Designing a nanobody against microsporidian ribosomal protein L30

The target is 60S ribosomal protein L30 from Microsporidia, a component of the large ribosomal subunit. The site combines helices, loops and a little strand.

Target sequence: MRGKSNKGDNVTSSLLLAMRTGKYIVGFKRAIKSVIMKKAKCLVISSNFPSTKRKLLEYYSVLAGGLPIIFHSANNEELGSITERGHRLGCISIIDQGEAELIPAKGE

Starting nanobody (VHH): EVQLLESGGGEVQPGGSLRLSCAASGFTLSDYSSSWYRQAPGKQREWVSTIFTSGSTHYAESVKGRFTISRDNAKNTLYLQMSSLRAEDTAVYYCATSRHEGGGRDDDHEIYWGQGTLVTVKP

Folding the sequences together gives this model.
Amino acid sequence: MRGKSNKGDNVTSSLLLAMRTGKYIVGFKRAIKSVIMKKAKCLVISSNFPSTKRKLLEYYSVLAGGLPIIFHSANNEELGSITERGHRLGCISIIDQGEAELIPAKGE
Amino acid sequence: EVQLLESGGGEVQPGGSLRLSCAASGFTLSDYSSSWYRQAPGKQREWVSTIFTSGSTHYAESVKGRFTISRDNAKNTLYLQMSSLRAEDTAVYYCATSRHEGGGRDDDHEIYWGQGTLVTVKP
Repeated sequence: MRGKSNKGDNVTSSLLLAMRTGKYIVGFKRAIKSVIMKKAKCLVISSNFPSTKRKLLEYYSVLAGGLPIIFHSANNEELGSITERGHRLGCISIIDQGEAELIPAKGE
Repeated sequence: EVQLLESGGGEVQPGGSLRLSCAASGFTLSDYSSSWYRQAPGKQREWVSTIFTSGSTHYAESVKGRFTISRDNAKNTLYLQMSSLRAEDTAVYYCATSRHEGGGRDDDHEIYWGQGTLVTVKP
């Protein structure tokens, strides 16, 4: 049996902390709007997020100067469960990460 | 007309069990994601469990292993089997369904709520 944690566990913990202590928006359409309005600091998407919508998010990320996108290993049902929202959750826009360090440290 | 009617709440001792029911009318329950939420006095409503259209079930960490969500499509009814109940499970429990659209409706989930059923676990 494997008892070691991996980076997926760290990402999930950071996401939950960001959602508890910061500000976020859920949903693809609202995420795009948050990027256009320059409110988004980071995007988190599920593993089964549709590729067409993913490419559009990546496009807007580039236009915004390289907005970080985190690709979570969980599918949209699991992500909804992990975040305790209860519905399918394919896309989350982090407006303020609060106490979390979800965004990689700059300087690299 | 869409309606969700919860029943099965009541008073129970710690360690006890209850089964909540949610009868749906005006729509086919299995076409939607169906959930239980709860709200304790003075607290925000929190998610308890969801059964998706695929039959996949998910649970909040606080109830995992103690609660079981299920759906009876012939009766158009959602259930929550609760066991090993604790004082902190005391709350009004709500049945909820949400329309899950793959298209342009991901941002605006219509959520239909029942009136709630009270579960009291005596200290």

Numbering runs sequentially along each chain, without an antibody scheme. Every structure and outcome here reflects how a computer model sees the interface, and none comes from an experiment.

Initially, binder Y37, W47, T50, F52 and H100 gather around the target's E84 to R88 loop, while binder S56 and H58 face the helix carrying target E77, E78 and S81. In CDR3, D106 forms a salt bridge with target K53, and D107 hydrogen bonds to the backbone of target F28 and K29. All mutations are in the binder.

Step 1 makes F52E and G103Q, and the modelled interface deteriorates sharply. F52, in CDR2, lies against target E77, H87 and R88, while G103, in CDR3, has no stable partner. The variant cannot be placed reliably. Swapping a ring for a negative charge near target E77 is a plausible cause, though the mutations are not separated.

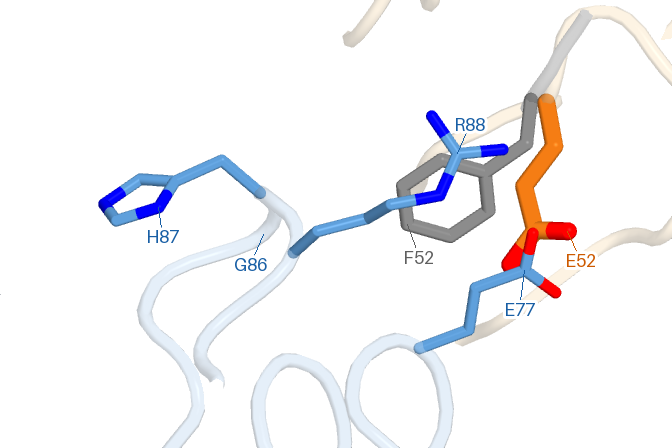
F52E near target E77, H87 and R88, with the old side chain gray, the new one orange and target residues blue. These views use one predicted model apiece and draw its polar contacts as dashes; the text follows the consensus of the predictions, so the two can differ.

Step 2 pairs S33Y with G103D. The modelled interface improves, and this becomes the working design. In CDR1, S33 only grazes target R88, whereas tyrosine rests against target H87. D103 comes lightly into reach of target K53, R88 and G90, a basic neighborhood that should suit an acid. Either mutation may contribute.

The pose also shifts. Binder H58 gains a hydrogen bond to target E77, binder E101 meets target R88, and binder D106 takes over from D107 at the backbone of target F28 and K29.

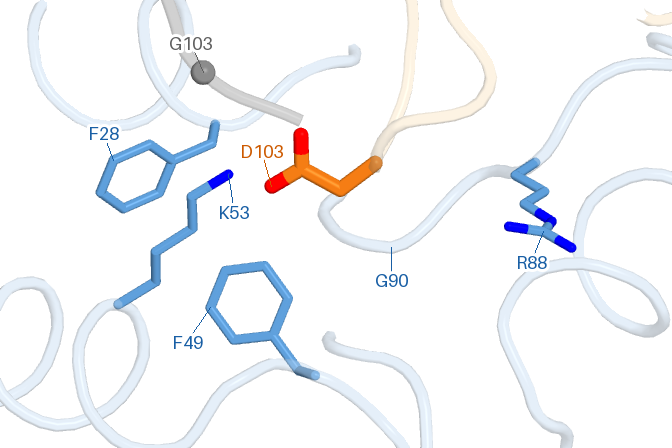
G103D with target F28, F49, K53, R88 and G90.

With D103L and D106S in step 3, the modelled interface deteriorates badly. CDR3 gives up the acid near target K53 and R88, along with the aspartate bonded to the backbone of target F28 and K29. No dependable pose emerges, perhaps because this positively charged surface needs negative charge opposite it.

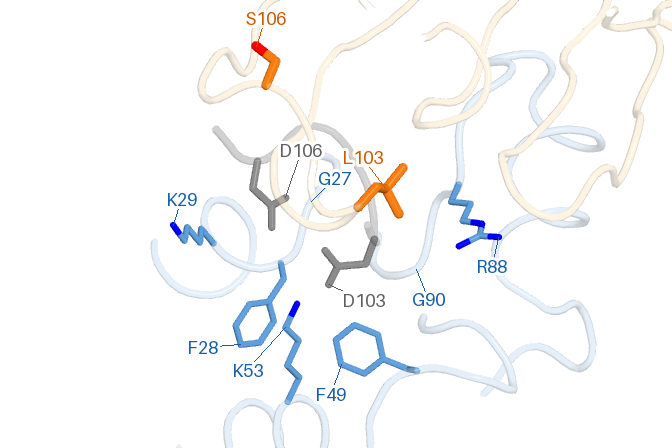
D103L and D106S with target F28, K29, K53 and R88.

Step 4 tries H58L and D107W, and the modelled interface deteriorates greatly. H58, in CDR2, hydrogen bonds to target E77 and contacts target S81, while D107 now has no lasting contact. Leucine cannot supply that bond, and tryptophan trades charge for bulk. The variant's placement is too uncertain to show which matters.

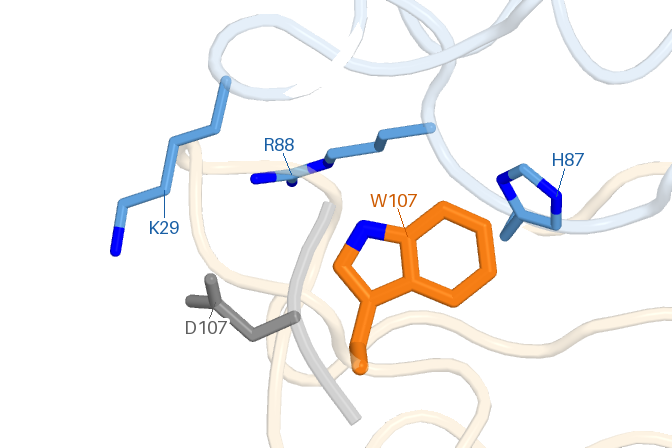
D107W with target K29, H87 and R88.

Step 5 brings S56K and G102D, under which the modelled interface deteriorates. S56, in CDR2, hydrogen bonds to target E77, but lysine merely brushes target N75, E77 and E78. Binder H58 also loses its bond to target E77, and binder F52 leaves target H87. CDR3 position 102 skims target R88 either way. An opposite charge nearby apparently does not replace well-placed hydrogen bonds.

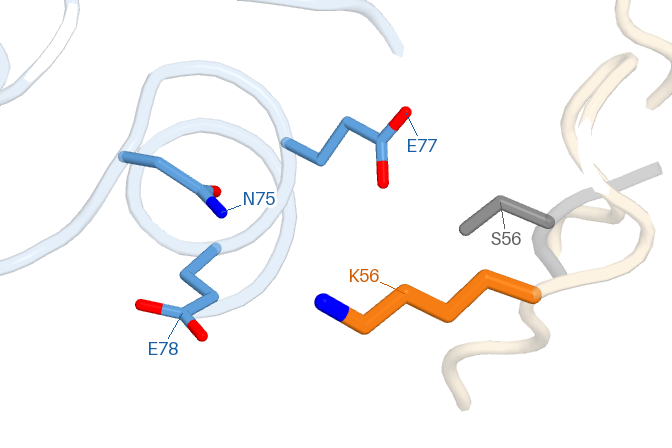
S56K beside target N75, E77 and E78.

In step 6, F52L and D106L make the modelled interface deteriorate severely, leaving no trustworthy pose. Leucine at 52 stays hydrophobic but lacks the flat face presented to target E77, H87 and R88. At 106 it has roughly aspartate's shape, but its side chain cannot hydrogen bond to the backbone of target F28 and K29. Either loss could be responsible.

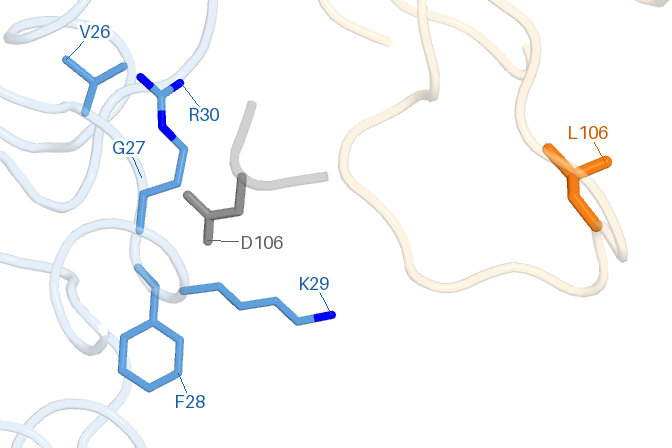
D106L with the target stretch from V26 to R30.

Step 7 combines S35A and F52I, and the modelled interface deteriorates steeply. S35, in CDR1, only just reaches target G86, so the likelier cause is replacing the ring against target E77, H87 and R88 with a branched aliphatic group. That remains an inference, since the variant has no clear docking position.

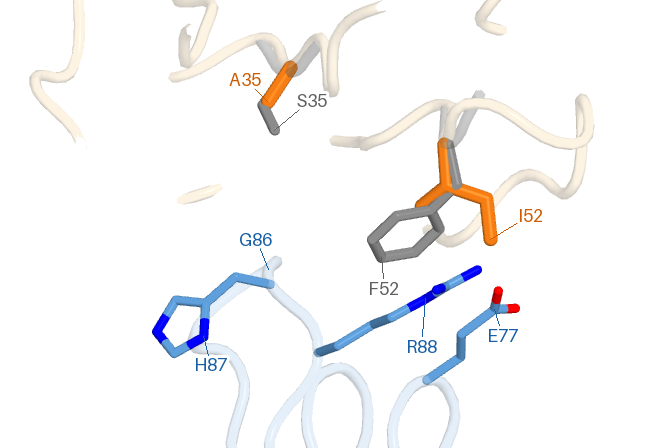
F52I and S35A with target E77, G86, H87 and R88.

T50S and D107T, in step 8, leave the modelled interface about the same and are not kept. T50, in CDR2, hydrogen bonds to the backbone of target G86, which serine scarcely contacts. T107 lightly meets target R30. Meanwhile binder Y33 gains hydrogen bonds to the backbone of target G86 and H87, possibly offsetting the loss.

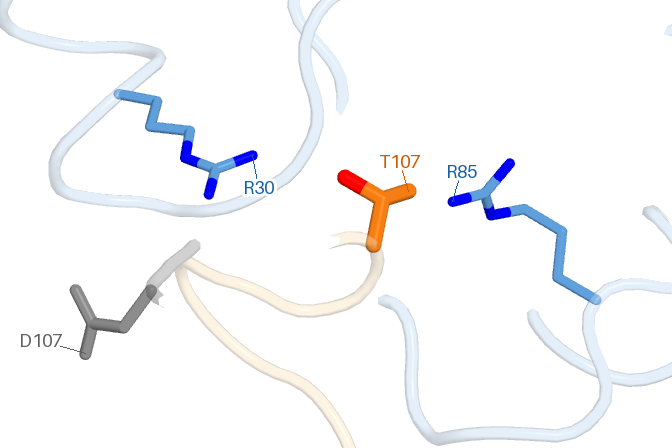
D107T with target R30 and R85.

Step 9 introduces T50L and H58Y, and the modelled interface deteriorates heavily. Leucine removes the hydroxyl facing the backbone of target G86, and tyrosine puts a larger ring where histidine meets target E77 and S81. Lost bonds or crowding in CDR2 could explain this, but there is no reliable pose to check.

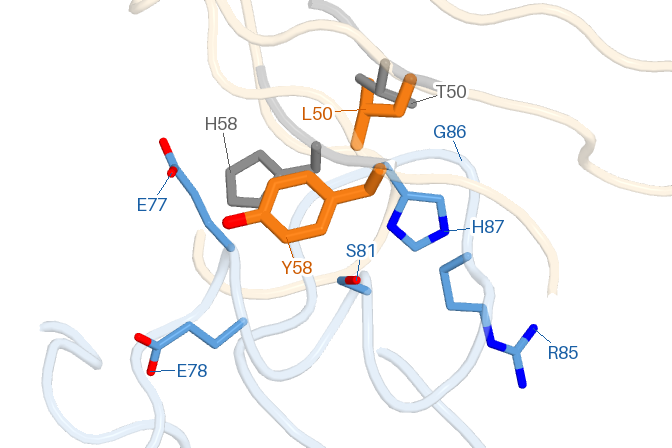
H58Y and T50L with target E77, E78, S81 and G86.

With F52W and S98I in step 10, the modelled interface improves, and both join the working design. Tryptophan keeps the contacts with target E77, H87 and R88 while offering a broader aromatic surface. CDR3 position 98 has no persistent target contact before or after, so any effect there is probably indirect.

Binder Y33 now lies against target R88 and hydrogen bonds to its backbone, and framework W47 gains contact with target R85. In exchange, binder S56 and H58 lose their bonds to target E77, and binder E101 leaves target R88. A closer fit around the loop seems to outweigh these losses.

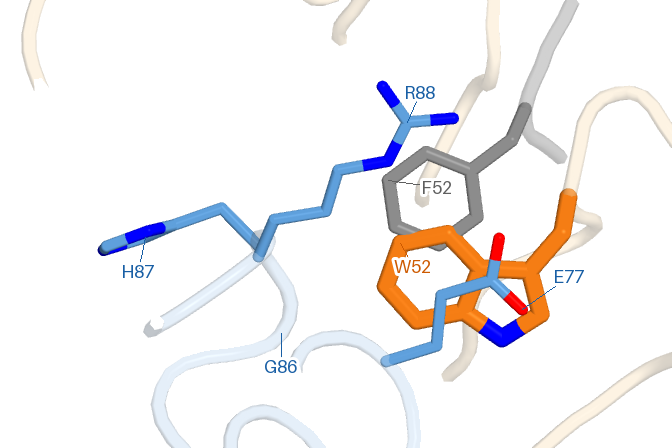
F52W with target E77, G86, H87 and R88.

Step 11 makes H58I and D106V, and the modelled interface deteriorates. H58 spans target E77, E78 and S81, of which isoleucine retains only S81, and binder W47 loses its own contact with that serine. D106, now only skimming target G27 and F28, becomes a valine against target H87. That new contact may not repay the thinner coverage of the helix.

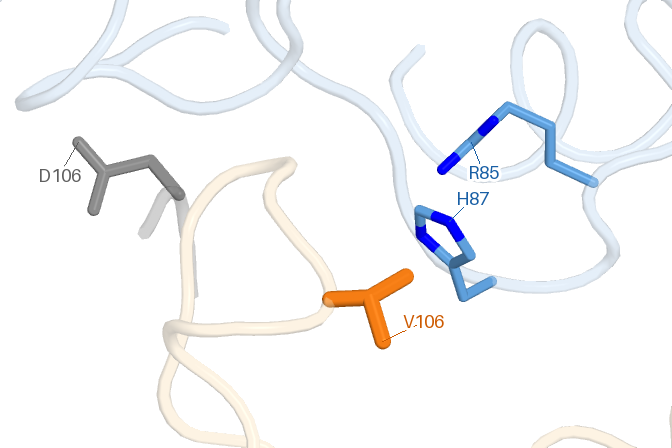
D106V with target R85 and H87.

Step 12 tests W52N and H100Y, and the modelled interface deteriorates markedly. Asparagine hydrogen bonds to target E77 but gives up the ring's packing. In CDR3, Y100 turns a faint contact with target R88 into packing and a backbone hydrogen bond. The pose shifts, with binder Y33 abandoning target H87 and the R88 backbone for target E77. New hydrogen bonds appear to be a poor substitute for the aromatic fit around the loop.

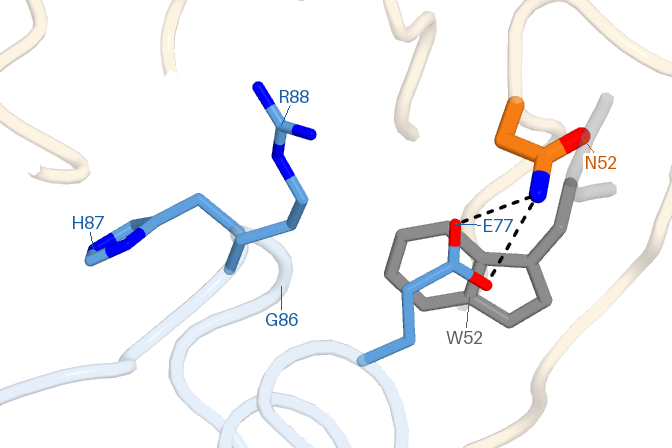
W52N with target E77, G86, H87 and R88.

Under D106Y and H109T in step 13, the modelled interface deteriorates drastically, and no credible pose remains. Both CDR3 residues have only marginal contacts beforehand, D106 with target G27 and F28, and H109 with target H87. Those contacts do not explain so large an effect.

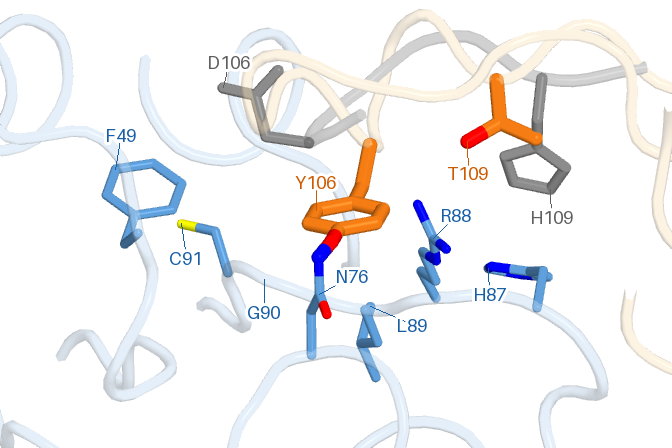
D106Y and H109T with target F49, N76, H87 and R88.

Step 14 applies R105G and H109P, and the modelled interface improves, so both are carried forward. R105 has no regular partner, whereas glycine edges up to target N76, R88, L89 and G90. Proline settles against target H87, which histidine hardly reached. Binder D108 gains a salt bridge with target R30, while binder H58 loses contact with target E78.

Removing a positive charge may ease the approach to this basic surface, and flexible glycine with rigid proline may reshape CDR3. Their separate contributions are unknown.

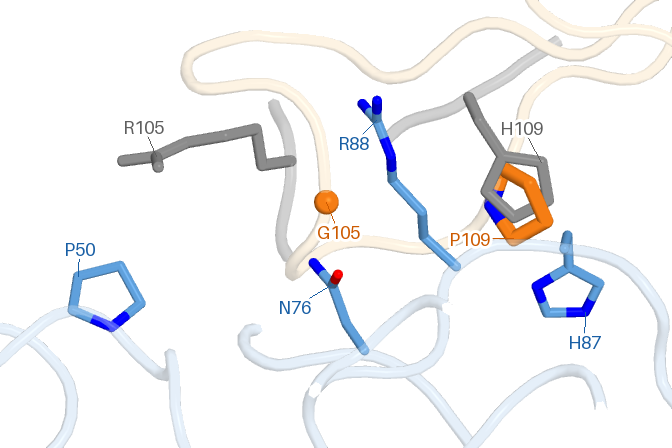
R105G and H109P with target P50, N76, H87 and R88.

After Y59D and G104N in step 15, the modelled interface is essentially unchanged, and the working design stays as it is. CDR2 position 59 remains at the fringe of target S81. In CDR3, G104 grazes target R88, while N104 hydrogen bonds through its own backbone to target N76, with no evident net benefit.

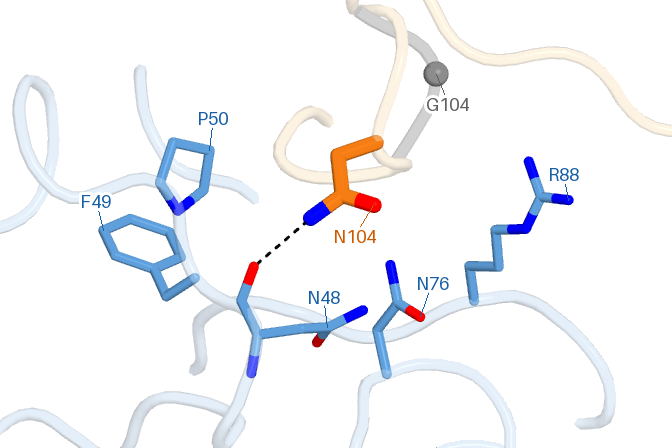
G104N with target N48, F49, P50, N76 and R88.

Step 16 makes S35D and D106T, and the modelled interface deteriorates strongly. By now S35 hydrogen bonds to the backbone of target G86. D106 shares a backbone hydrogen bond with target F28, lies against target F49 and K53, and forms a salt bridge with that lysine. The variant cannot be positioned with confidence. Threonine cannot make the salt bridge, and an acid at 35 may sit poorly against the target backbone.

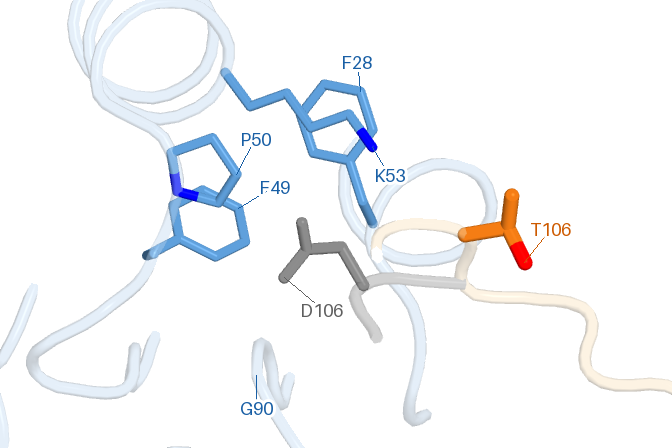
D106T with target F28, F49, P50, K53 and G90.

Step 17 pairs Y33E with D106F, and the modelled interface deteriorates. E33 preserves tyrosine's contacts and adds a salt bridge with target R88. F106 spreads over target N48, F49, P50, K53 and N76, but loses the K53 salt bridge and the F28 backbone bond. Among other changes, binder E101 gains a salt bridge with target K29, and framework E61 loses its backbone bond to target E84. The lost polar contacts may outweigh the gains, though the contacts alone do not settle it.

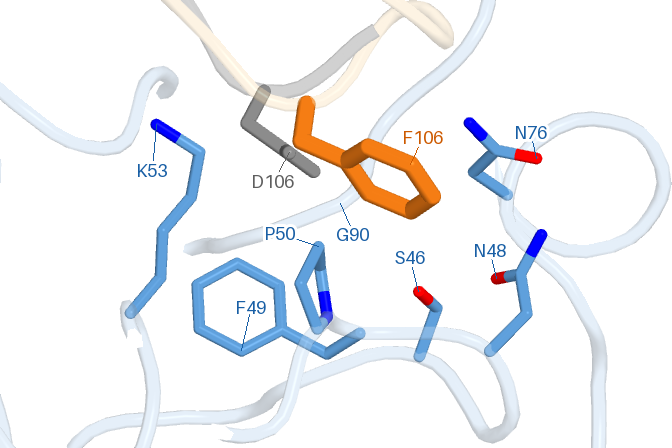
D106F with target N48, F49, P50, K53 and N76.

The best design overall is the one from step 14, carrying S33Y, F52W, S98I, G103D, R105G and H109P. Its modelled interface improves greatly on the start, although the prediction is only moderately confident.

Final sequence: EVQLLESGGGEVQPGGSLRLSCAASGFTLSDYYSSWYRQAPGKQREWVSTIWTSGSTHYAESVKGRFTISRDNAKNTLYLQMSSLRAEDTAVYYCATIRHEGDGGDDDPEIYWGQGTLVTVKP

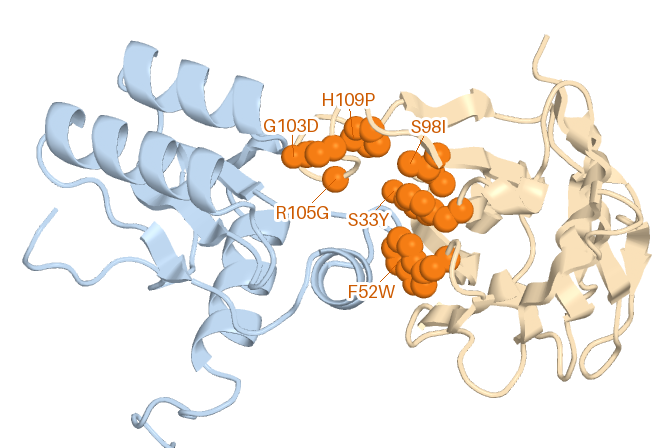
The whole final complex, with the target pale blue, the binder pale orange and side chains that differ from the start as orange spheres.

The predictions favor a binder that encloses the target's E84 to R88 loop. Aromatic side chains at binder 33 and 52, here tyrosine and tryptophan, cover target H87 and R88, supported by binder H100 and P109. Small hydroxyl-bearing residues at binder 35 and 50 bond to the backbone of target G86. Framework Y37 and W47 hold the start of the loop, and binder H58 meets the adjacent helix at target S81.

They also favor an acidic CDR3, with binder D103 and D106 paired with target K53, and binder D108 with target R30. Glycine at binder 105 with proline at 109 suits that arrangement.

Because mutations come in pairs, the cautions for single positions are inferences. The predictions argue against aliphatic or small polar residues or an acid at binder 52, against replacing H58, and against bulk at 50 or charge at 35. They favor keeping D106: every variant that replaces it fares worse, even when the new side chain reaches more of the target.